A binder for the bacterial protein ApaG has to cover a site made largely of β-strands, where exposed nonpolar side chains lie among charged residues and backbone groups. The chemical problem is to bury the greasy patches without leaving their polar neighbours short of partners.

Target sequence: MKQSDVTTEGIRVRVSSYYLPKLSDPRLRRFLFAYHVVISNEGESPARLVERHWIITDGFGRRKEVVGPGVVGQTPRLEPGEHFKYTSSCPLPTEIGVMAGTYRMVRDDGREFLAQVGPFTLARPDALH

The starting design was a 63-residue minibinder with two helices: DNWDRGAQSDNVSPEVQQELKEILTRMNELIDEGVDQDSEEFLPLPNRYTEVLREHLGGRLIV

Computed backbone of the complex, before any changes:
Amino acid sequence: MKQSDVTTEGIRVRVSSYYLPKLSDPRLRRFLFAYHVVISNEGESPARLVERHWIITDGFGRRKEVVGPGVVGQTPRLEPGEHFKYTSSCPLPTEIGVMAGTYRMVRDDGREFLAQVGPFTLARPDALH
Amino acid sequence: DNWDRGAQSDNVSPEVQQELKEILTRMNELIDEGVDQDSEEFLPLPNRYTEVLREHLGGRLIV
């Protein structure tokens, strides 16, 4: 629910999310969440993360997409057995929402694939009651 | 409201991006350790995050 764990072609993407009350303001409909990502190469060949694509849906079903190069200013290359971690943020106008997406990965021979980030919930505590 | 697209992380200088990343990472570490987000140990982090947003992004949140 607030976590996802999906493997695509040997690339495992695990995500967990947290609500940040001190950076939120419900009076202004401002709800900030952090999400922590662990990307692991469990396969047998290297891959480089070159692009992220997020699909973000708020509690009213409104969608936004974010597409950009790399993650947190980096394009990490993962050898088999390596991992990369980062934490980032997502503001919502609602107490609850969903993120899902892909990372564009490139193998050393230039072949590309989309590592899936399974849907995970962003939720203020008690928003799911 | 907070759906304004002008505040994507890609549109932020590398230095500001790095500062915000470090603050978020430290907040995540403390939360994983069970530190209360109202505690004196935790509160400097969101305060610093807010100040960085005000000085560099006009207070806008980023994705």
């Amino acid at each position: 629910m607030k976590q996802s764990d999906v493997t695509t072609e040997g690339i495992r993407v695990r995500v967990s999310s947290y609500y940040l009350p001190k950076l939120s303001d419900p009076r202004l409909r401002r709800f900030l969440f952090a999400y922590h990502v662990v990307i692991s190469n469990e396969g047998e060949s290297p891959a480089r993360l070159v692009e992220r694509h997020w699909i973000i849906t708020d509690g009213f079903g409104r969608r936004k997409e974010v597409v950009g190069p790399g993650v947190v200013g980096q394009t990490p290359r993962l050898e088999p057995g390596e991992h990369f971690k980062y934490t980032s943020s997502c503001p919502l106008p609602t107490e609850i929402g969903v993120m899902a997406g892909t990372y564009r990965m490139v193998r050393d021979d230039g072949r590309e694939f989309l590592a899936q980030v399974g849907p995970f919930t962003l939720a203020r505590p008690d928003a799911l009651h | 409201d907070n759906w304004d697209r002008g505040a994507q992380s890609d549109n932020v200088s590398p230095e500001v991006q790095q500062e915000l990343k470090e603050i978020l990472t430290r907040m995540n570490e403390l939360i994983d350790e069970g530190v209360d987000q109202d505690s004196e140990e935790f509160l400097p982090l969101p305060n610093r995050y807010t100040e960085v947003l005000r000085e560099h992004l006009g207070g806008r949140l980023i994705v």

All structures and effects on binding described here were computed from predicted complexes, and none was measured. Each round mutated the template, meaning the best design up to that point, and was compared with it.

Round 1 changed asparagine 28 to valine in helix 1 and was predicted to be beneficial. Both side chains lay against target Tyr18 and His36, so valine may simply have fitted that aromatic surface better. Binder Asp4 also gained a salt bridge to target Lys64, and binder Thr25 a hydrogen bond to target Thr87. This variant became the template.

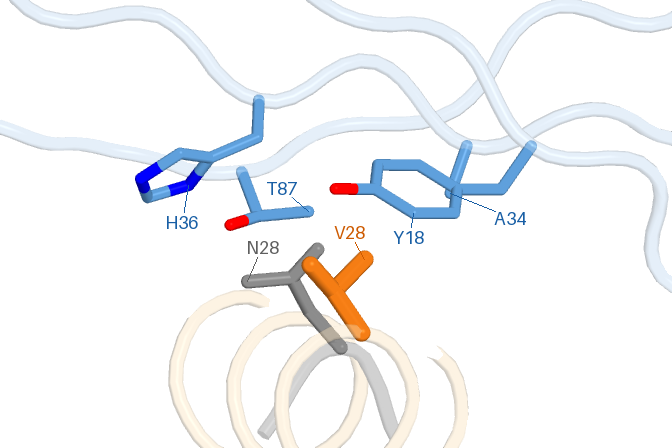
Asparagine 28 to valine, with the old side chain gray, the new one orange, and target Tyr18, Ala34, His36 and Thr87 blue. Dashes in these pictures mark polar contacts in a single prediction; a bond that most other predictions lack is treated as absent in the text.

Round 2 combined serine 9 to tyrosine, aspartate 38 to tyrosine and tyrosine 49 to phenylalanine, and scored about level with the template. Loop position 38 traded its salt bridge with target Lys22 for packing against Pro21 and Lys22. In helix 2, Phe49 kept target Leu23 but lacked the hydroxyl that had bonded to Ser89. Position 9 had no stable partner either way.

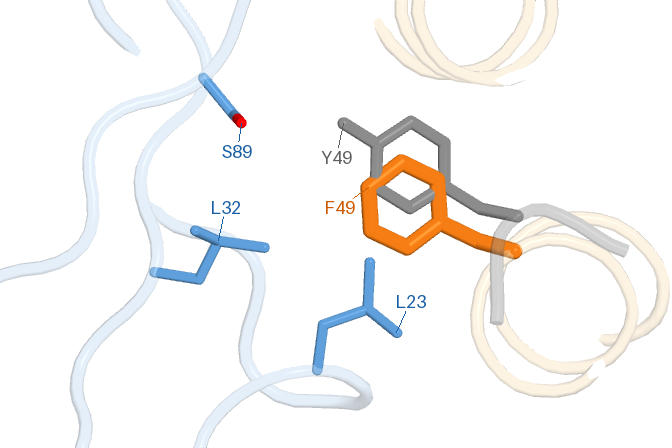
Tyrosine 49 to phenylalanine, beside target Leu23, Leu32 and Ser89.

In round 3, leucine 24 to phenylalanine made predicted binding much weaker. This helix 1 leucine rested on the target strand from Thr87 to Ser89. The ring kept those contacts and reached target Leu20, but the bonds gained in round 1 disappeared, suggesting that its bulk disturbed the seating of the helix.

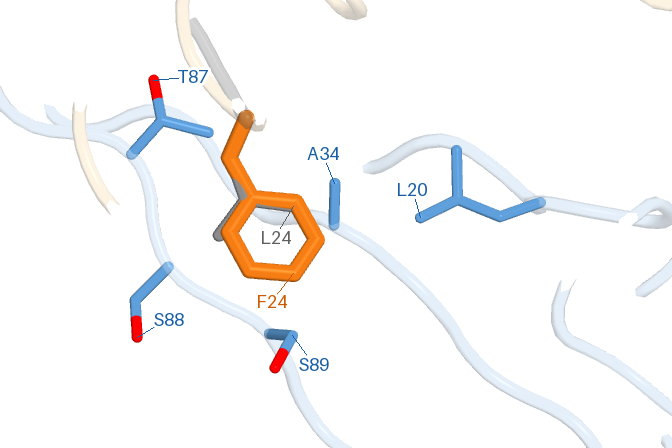
Leucine 24 to phenylalanine, with target Leu20, Ala34 and Thr87 to Ser89.

Round 4, aspartate 10 to glutamine, was predicted to be neutral. Neither loop residue held a lasting contact with ApaG, which probably explains why removing the charge mattered little.

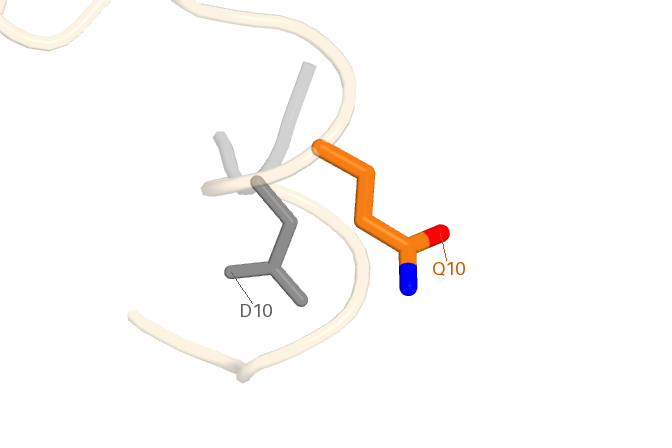
Aspartate 10 to glutamine, with the old binder overlaid on the new pose and no target residue near enough to draw.

Round 5 changed valine 28 to threonine and left predicted binding about the same. Threonine stayed against target Tyr18 but no longer met His36. Since it shares valine's shape, a small β-branched side chain may matter more here than a strictly nonpolar one. The template kept valine.

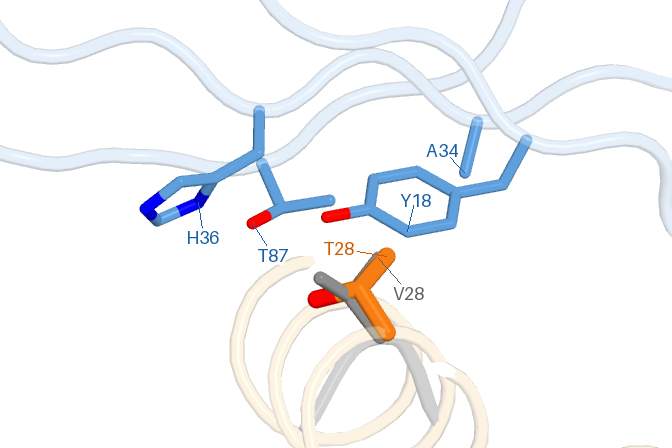
Valine 28 to threonine, near target Tyr18, Ala34, His36 and Thr87.

Round 6 brought together serine 9 to tyrosine, glutamine 37 to tryptophan and valine 63 to tyrosine, and scored far below the template. In the loop between the helices, Trp37 still met target Pro21 but lost glutamine's hydrogen bond to the Tyr19 backbone. At the C-terminus, Tyr63 spread over a patch including target Ile56, Val66 and Pro91, giving up a backbone hydrogen bond to Arg52. Tyr9 only grazed ApaG. No single mutation could be blamed.

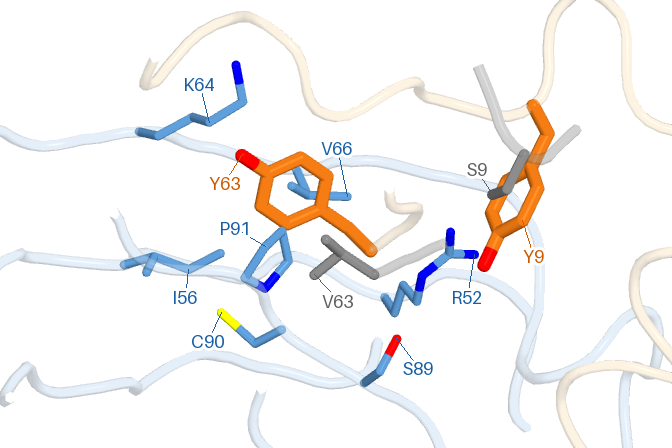
Valine 63 to tyrosine and serine 9 to tyrosine, with target Arg52, Ile56, Val66 and Pro91.

Round 7, leucine 24 to arginine, was predicted to be strongly deleterious. The binder could not be placed reliably, so its new contacts were unknown. A long, charged side chain plausibly suited the close packing against target Thr87 to Ser89 poorly.

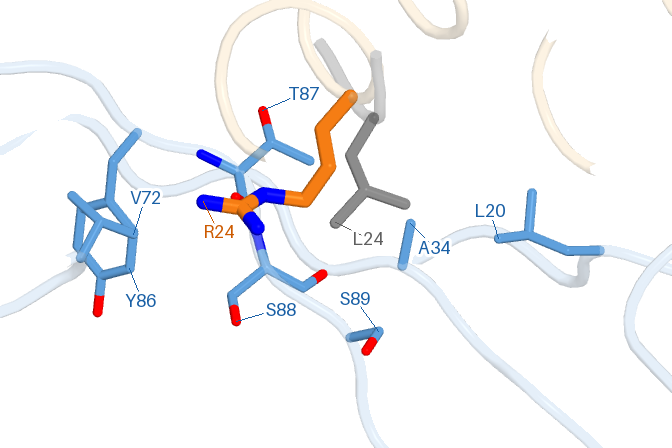
Leucine 24 to arginine, overlaid on the earlier pose beside target Leu20, Val72 and Tyr86 to Ser89.

In round 8, glutamine 37 to isoleucine, proline 46 to isoleucine and valine 63 to asparagine gave weaker predicted binding. Ile46 in helix 2 kept proline's contacts with target Lys22 and Leu23, although binder Leu43 lost touch with Lys22. Ile37 and Asn63 lay against target Pro21 and Pro91, respectively, without the hydrogen bonds their predecessors had made, which may have contributed.

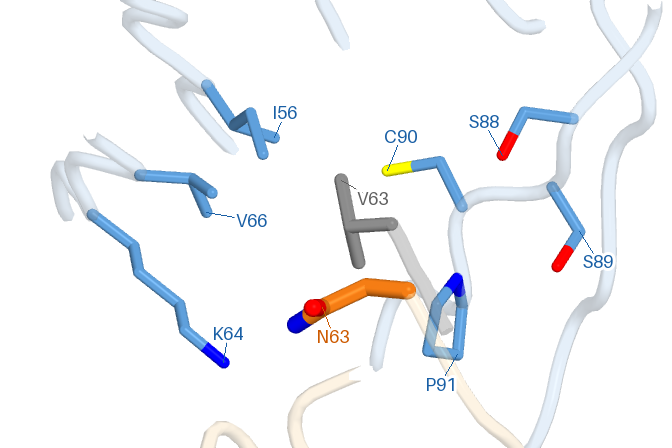
Valine 63 to asparagine, near target Ile56, Val66 and Pro91.

Round 9 tried isoleucine 31 to leucine, glutamine 37 to serine and isoleucine 62 to valine, and scored below the template. Leu31 in helix 1 still leaned on target Tyr18, and Val62 in the tail gained a backbone hydrogen bond to target Ser89. Ser37, presumably too short, missed the target's Tyr19 backbone and only brushed Pro21 and Lys22, though its effect was not isolated.

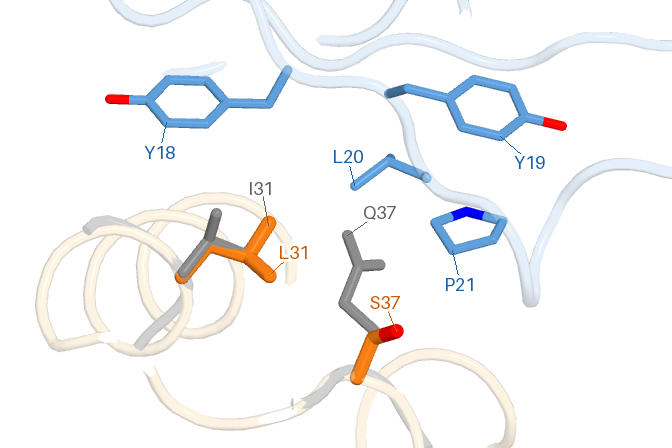
Glutamine 37 to serine and isoleucine 31 to leucine, along target Tyr18 to Pro21.

Round 10 joined threonine 25 to asparagine, valine 28 to leucine and glutamine 37 to tryptophan, and predicted binding was far weaker. The original residues had engaged target Thr87, His36, Tyr18, Tyr19 and Pro21. No trustworthy arrangement emerged for the variant, so contacts could not explain the drop.

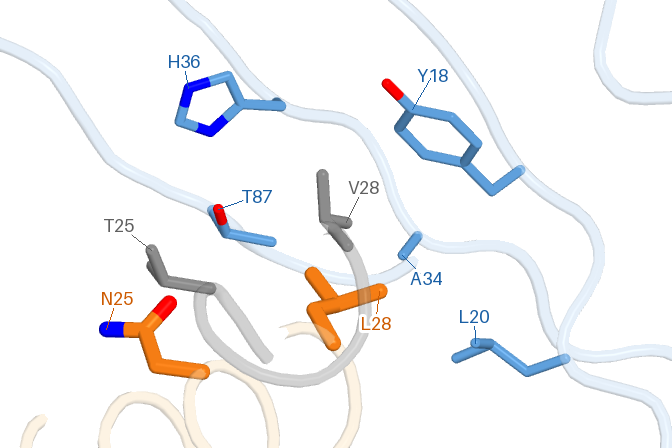
Valine 28 to leucine and threonine 25 to asparagine, with target Tyr18, His36 and Thr87.

In round 11, glutamine 37 to glutamate, leucine 43 to threonine and valine 63 to isoleucine were together predicted to be neutral. Glu37 kept target Pro21 but lost the bond to Tyr19, and Thr43 in helix 2 let go of target Lys22. Ile63 preserved the backbone bond to target Arg52 while touching Ile56, Val66 and Pro91. That packing may have offset the losses, or glutamate's glutamine-like shape may have sufficed.

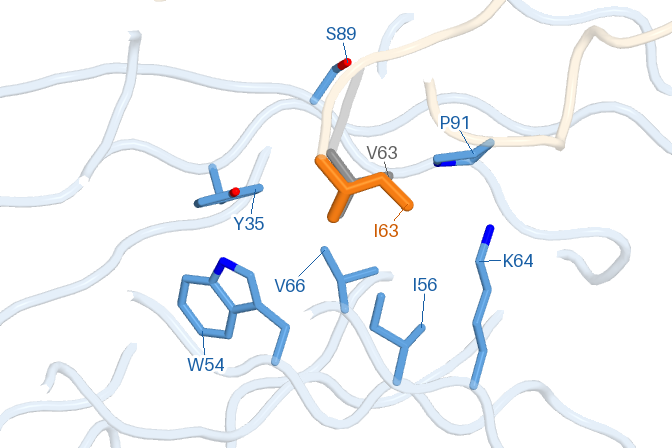
Valine 63 to isoleucine, among target Trp54, Ile56, Val66 and Pro91.

Round 12, asparagine 2 to valine, scored far above the template. Asparagine in this N-terminal loop had no regular partner, whereas valine settled onto target Pro91, Leu92 and Pro93. Its neighbour Trp3 gained a hydrogen bond to the target's Pro91 backbone. Covering this nonpolar stretch probably anchored the terminus, and the mutation was carried forward.

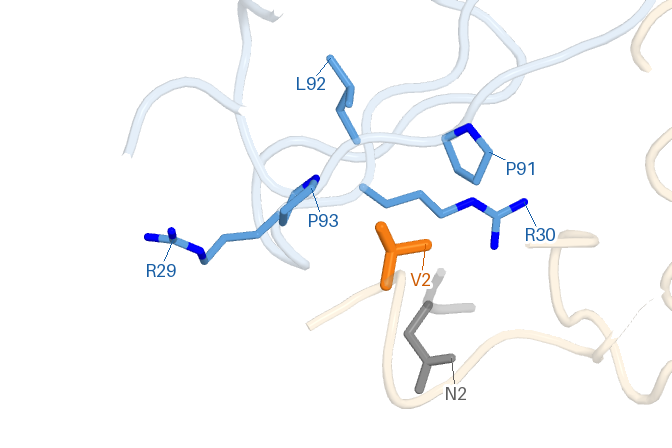
Asparagine 2 to valine, beside target Arg30, Pro91, Leu92 and Pro93.

Round 13 combined tryptophan 3 to isoleucine, aspartate 32 to valine and threonine 50 to leucine, and was predicted to be highly deleterious. Ile3 retained target Ile56 and Lys64 but lost tryptophan's reach to Asp58, Arg62, Leu92 and Pro93. Val32 in helix 1 could not hydrogen-bond to target Tyr18, while Leu50 in helix 2 packed against target Leu23. The binder shifted and Val2 left its patch, perhaps for want of the neighbouring indole.

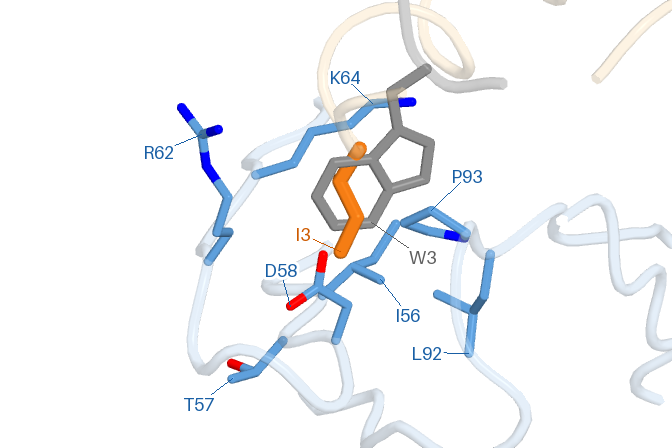
Tryptophan 3 to isoleucine, with the old binder overlaid on the new pose near target Ile56, Asp58, Arg62, Lys64 and Leu92.

In round 14, aspartate 1 to phenylalanine, aspartate 32 to valine and leucine 53 to glutamine made predicted binding much weaker. Phe1 stayed on target Pro93 but forfeited the salt bridge to Arg62, and Val32 again lacked the bond to target Tyr18. Position 53 in helix 2 had little contact to lose. Binder Val2 was also dislodged, leaving several possible causes.

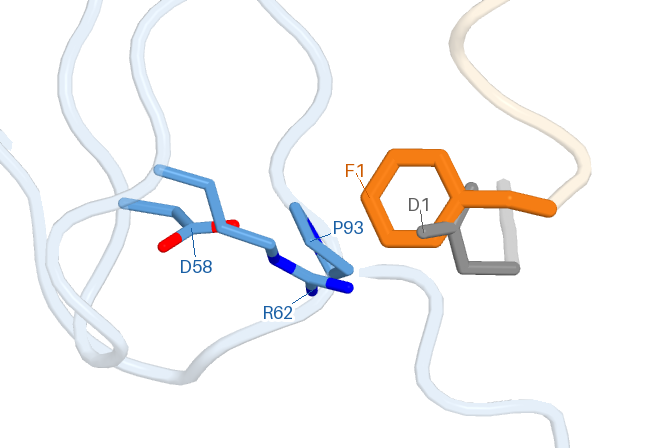
Aspartate 1 to phenylalanine, with target Asp58, Arg62 and Pro93.

Round 15 changed glutamine 37 to threonine and scored far below the template. Threonine touched target Pro21 without bonding to the Tyr19 backbone. The binder moved, and its distant Asp1 lost the salt bridge to target Arg62. Given the tolerated glutamate variant, a slender side chain of glutamine's length may matter alongside the hydrogen bond.

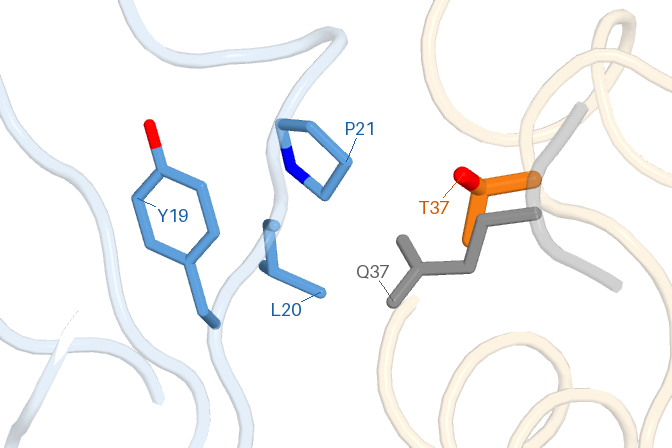
Glutamine 37 to threonine, next to target Tyr19, Leu20 and Pro21.

Round 16, threonine 25 to histidine, was predicted to be neutral. Threonine in this template only skimmed target Thr87, whereas histidine hydrogen-bonded to it. The bond may have done little more than replace one to water, and the template was unchanged.

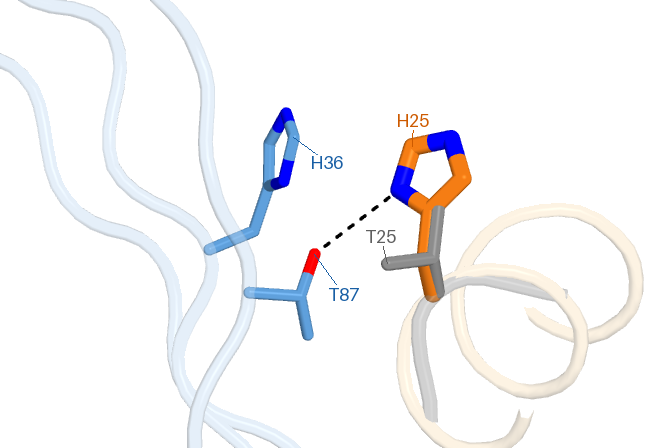
Threonine 25 to histidine, near target His36 and Thr87.

Round 17 introduced glycine 6 to isoleucine, lysine 21 to serine and leucine 61 to valine, and predicted binding was stronger. Ile6 gave a previously unengaged loop position contacts with target Lys64, Val66 and Pro91. Ser21 in helix 1 remained on target Val72 and added a hydrogen bond to the Thr87 backbone. In the tail, Val61 met target Pro91 in place of Arg30 and Leu32. All three were kept, with their individual contributions unresolved.

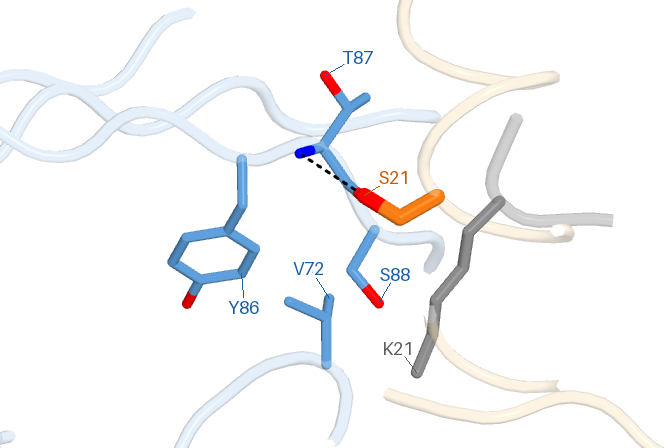
Lysine 21 to serine, beside target Val72, Tyr86, Thr87 and Ser88.

The best design of the series carried Val2, Ile6, Ser21, Val28 and Val61, and scored far above the start with a confidently predicted interface: DVWDRIAQSDNVSPEVQQELSEILTRMVELIDEGVDQDSEEFLPLPNRYTEVLREHLGGRVIV

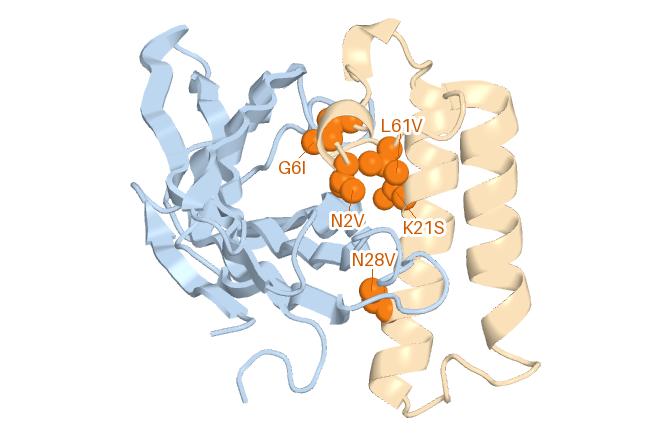
The final complex, with ApaG pale blue, the binder pale orange and side chains that differ from the start as orange spheres.

The predictions favored a binder whose N-terminal loop covered target Pro91 to Pro93 with a compact nonpolar residue at position 2, supported by Trp3 and an acidic residue 1 facing target Arg62. Helix 1 did best with leucine at 24 against the target's Thr87 strand, a small β-branched residue at 28, and aspartate at 32 bonding to target Tyr18. Glutamine suited position 37, where it reached the target backbone, and valine or isoleucine at 63 preserved the bond to target Arg52. Ile6, Ser21 and Val61 were favored as a set.

The clearest things to avoid, by the same predictions, were a bulky ring or a positive charge at 24 and threonine at 37. Replacing Asp1, Trp3 or Asp32, or placing serine, isoleucine or tryptophan at 37, also accompanied weaker predicted binding, although these were tried only in combinations.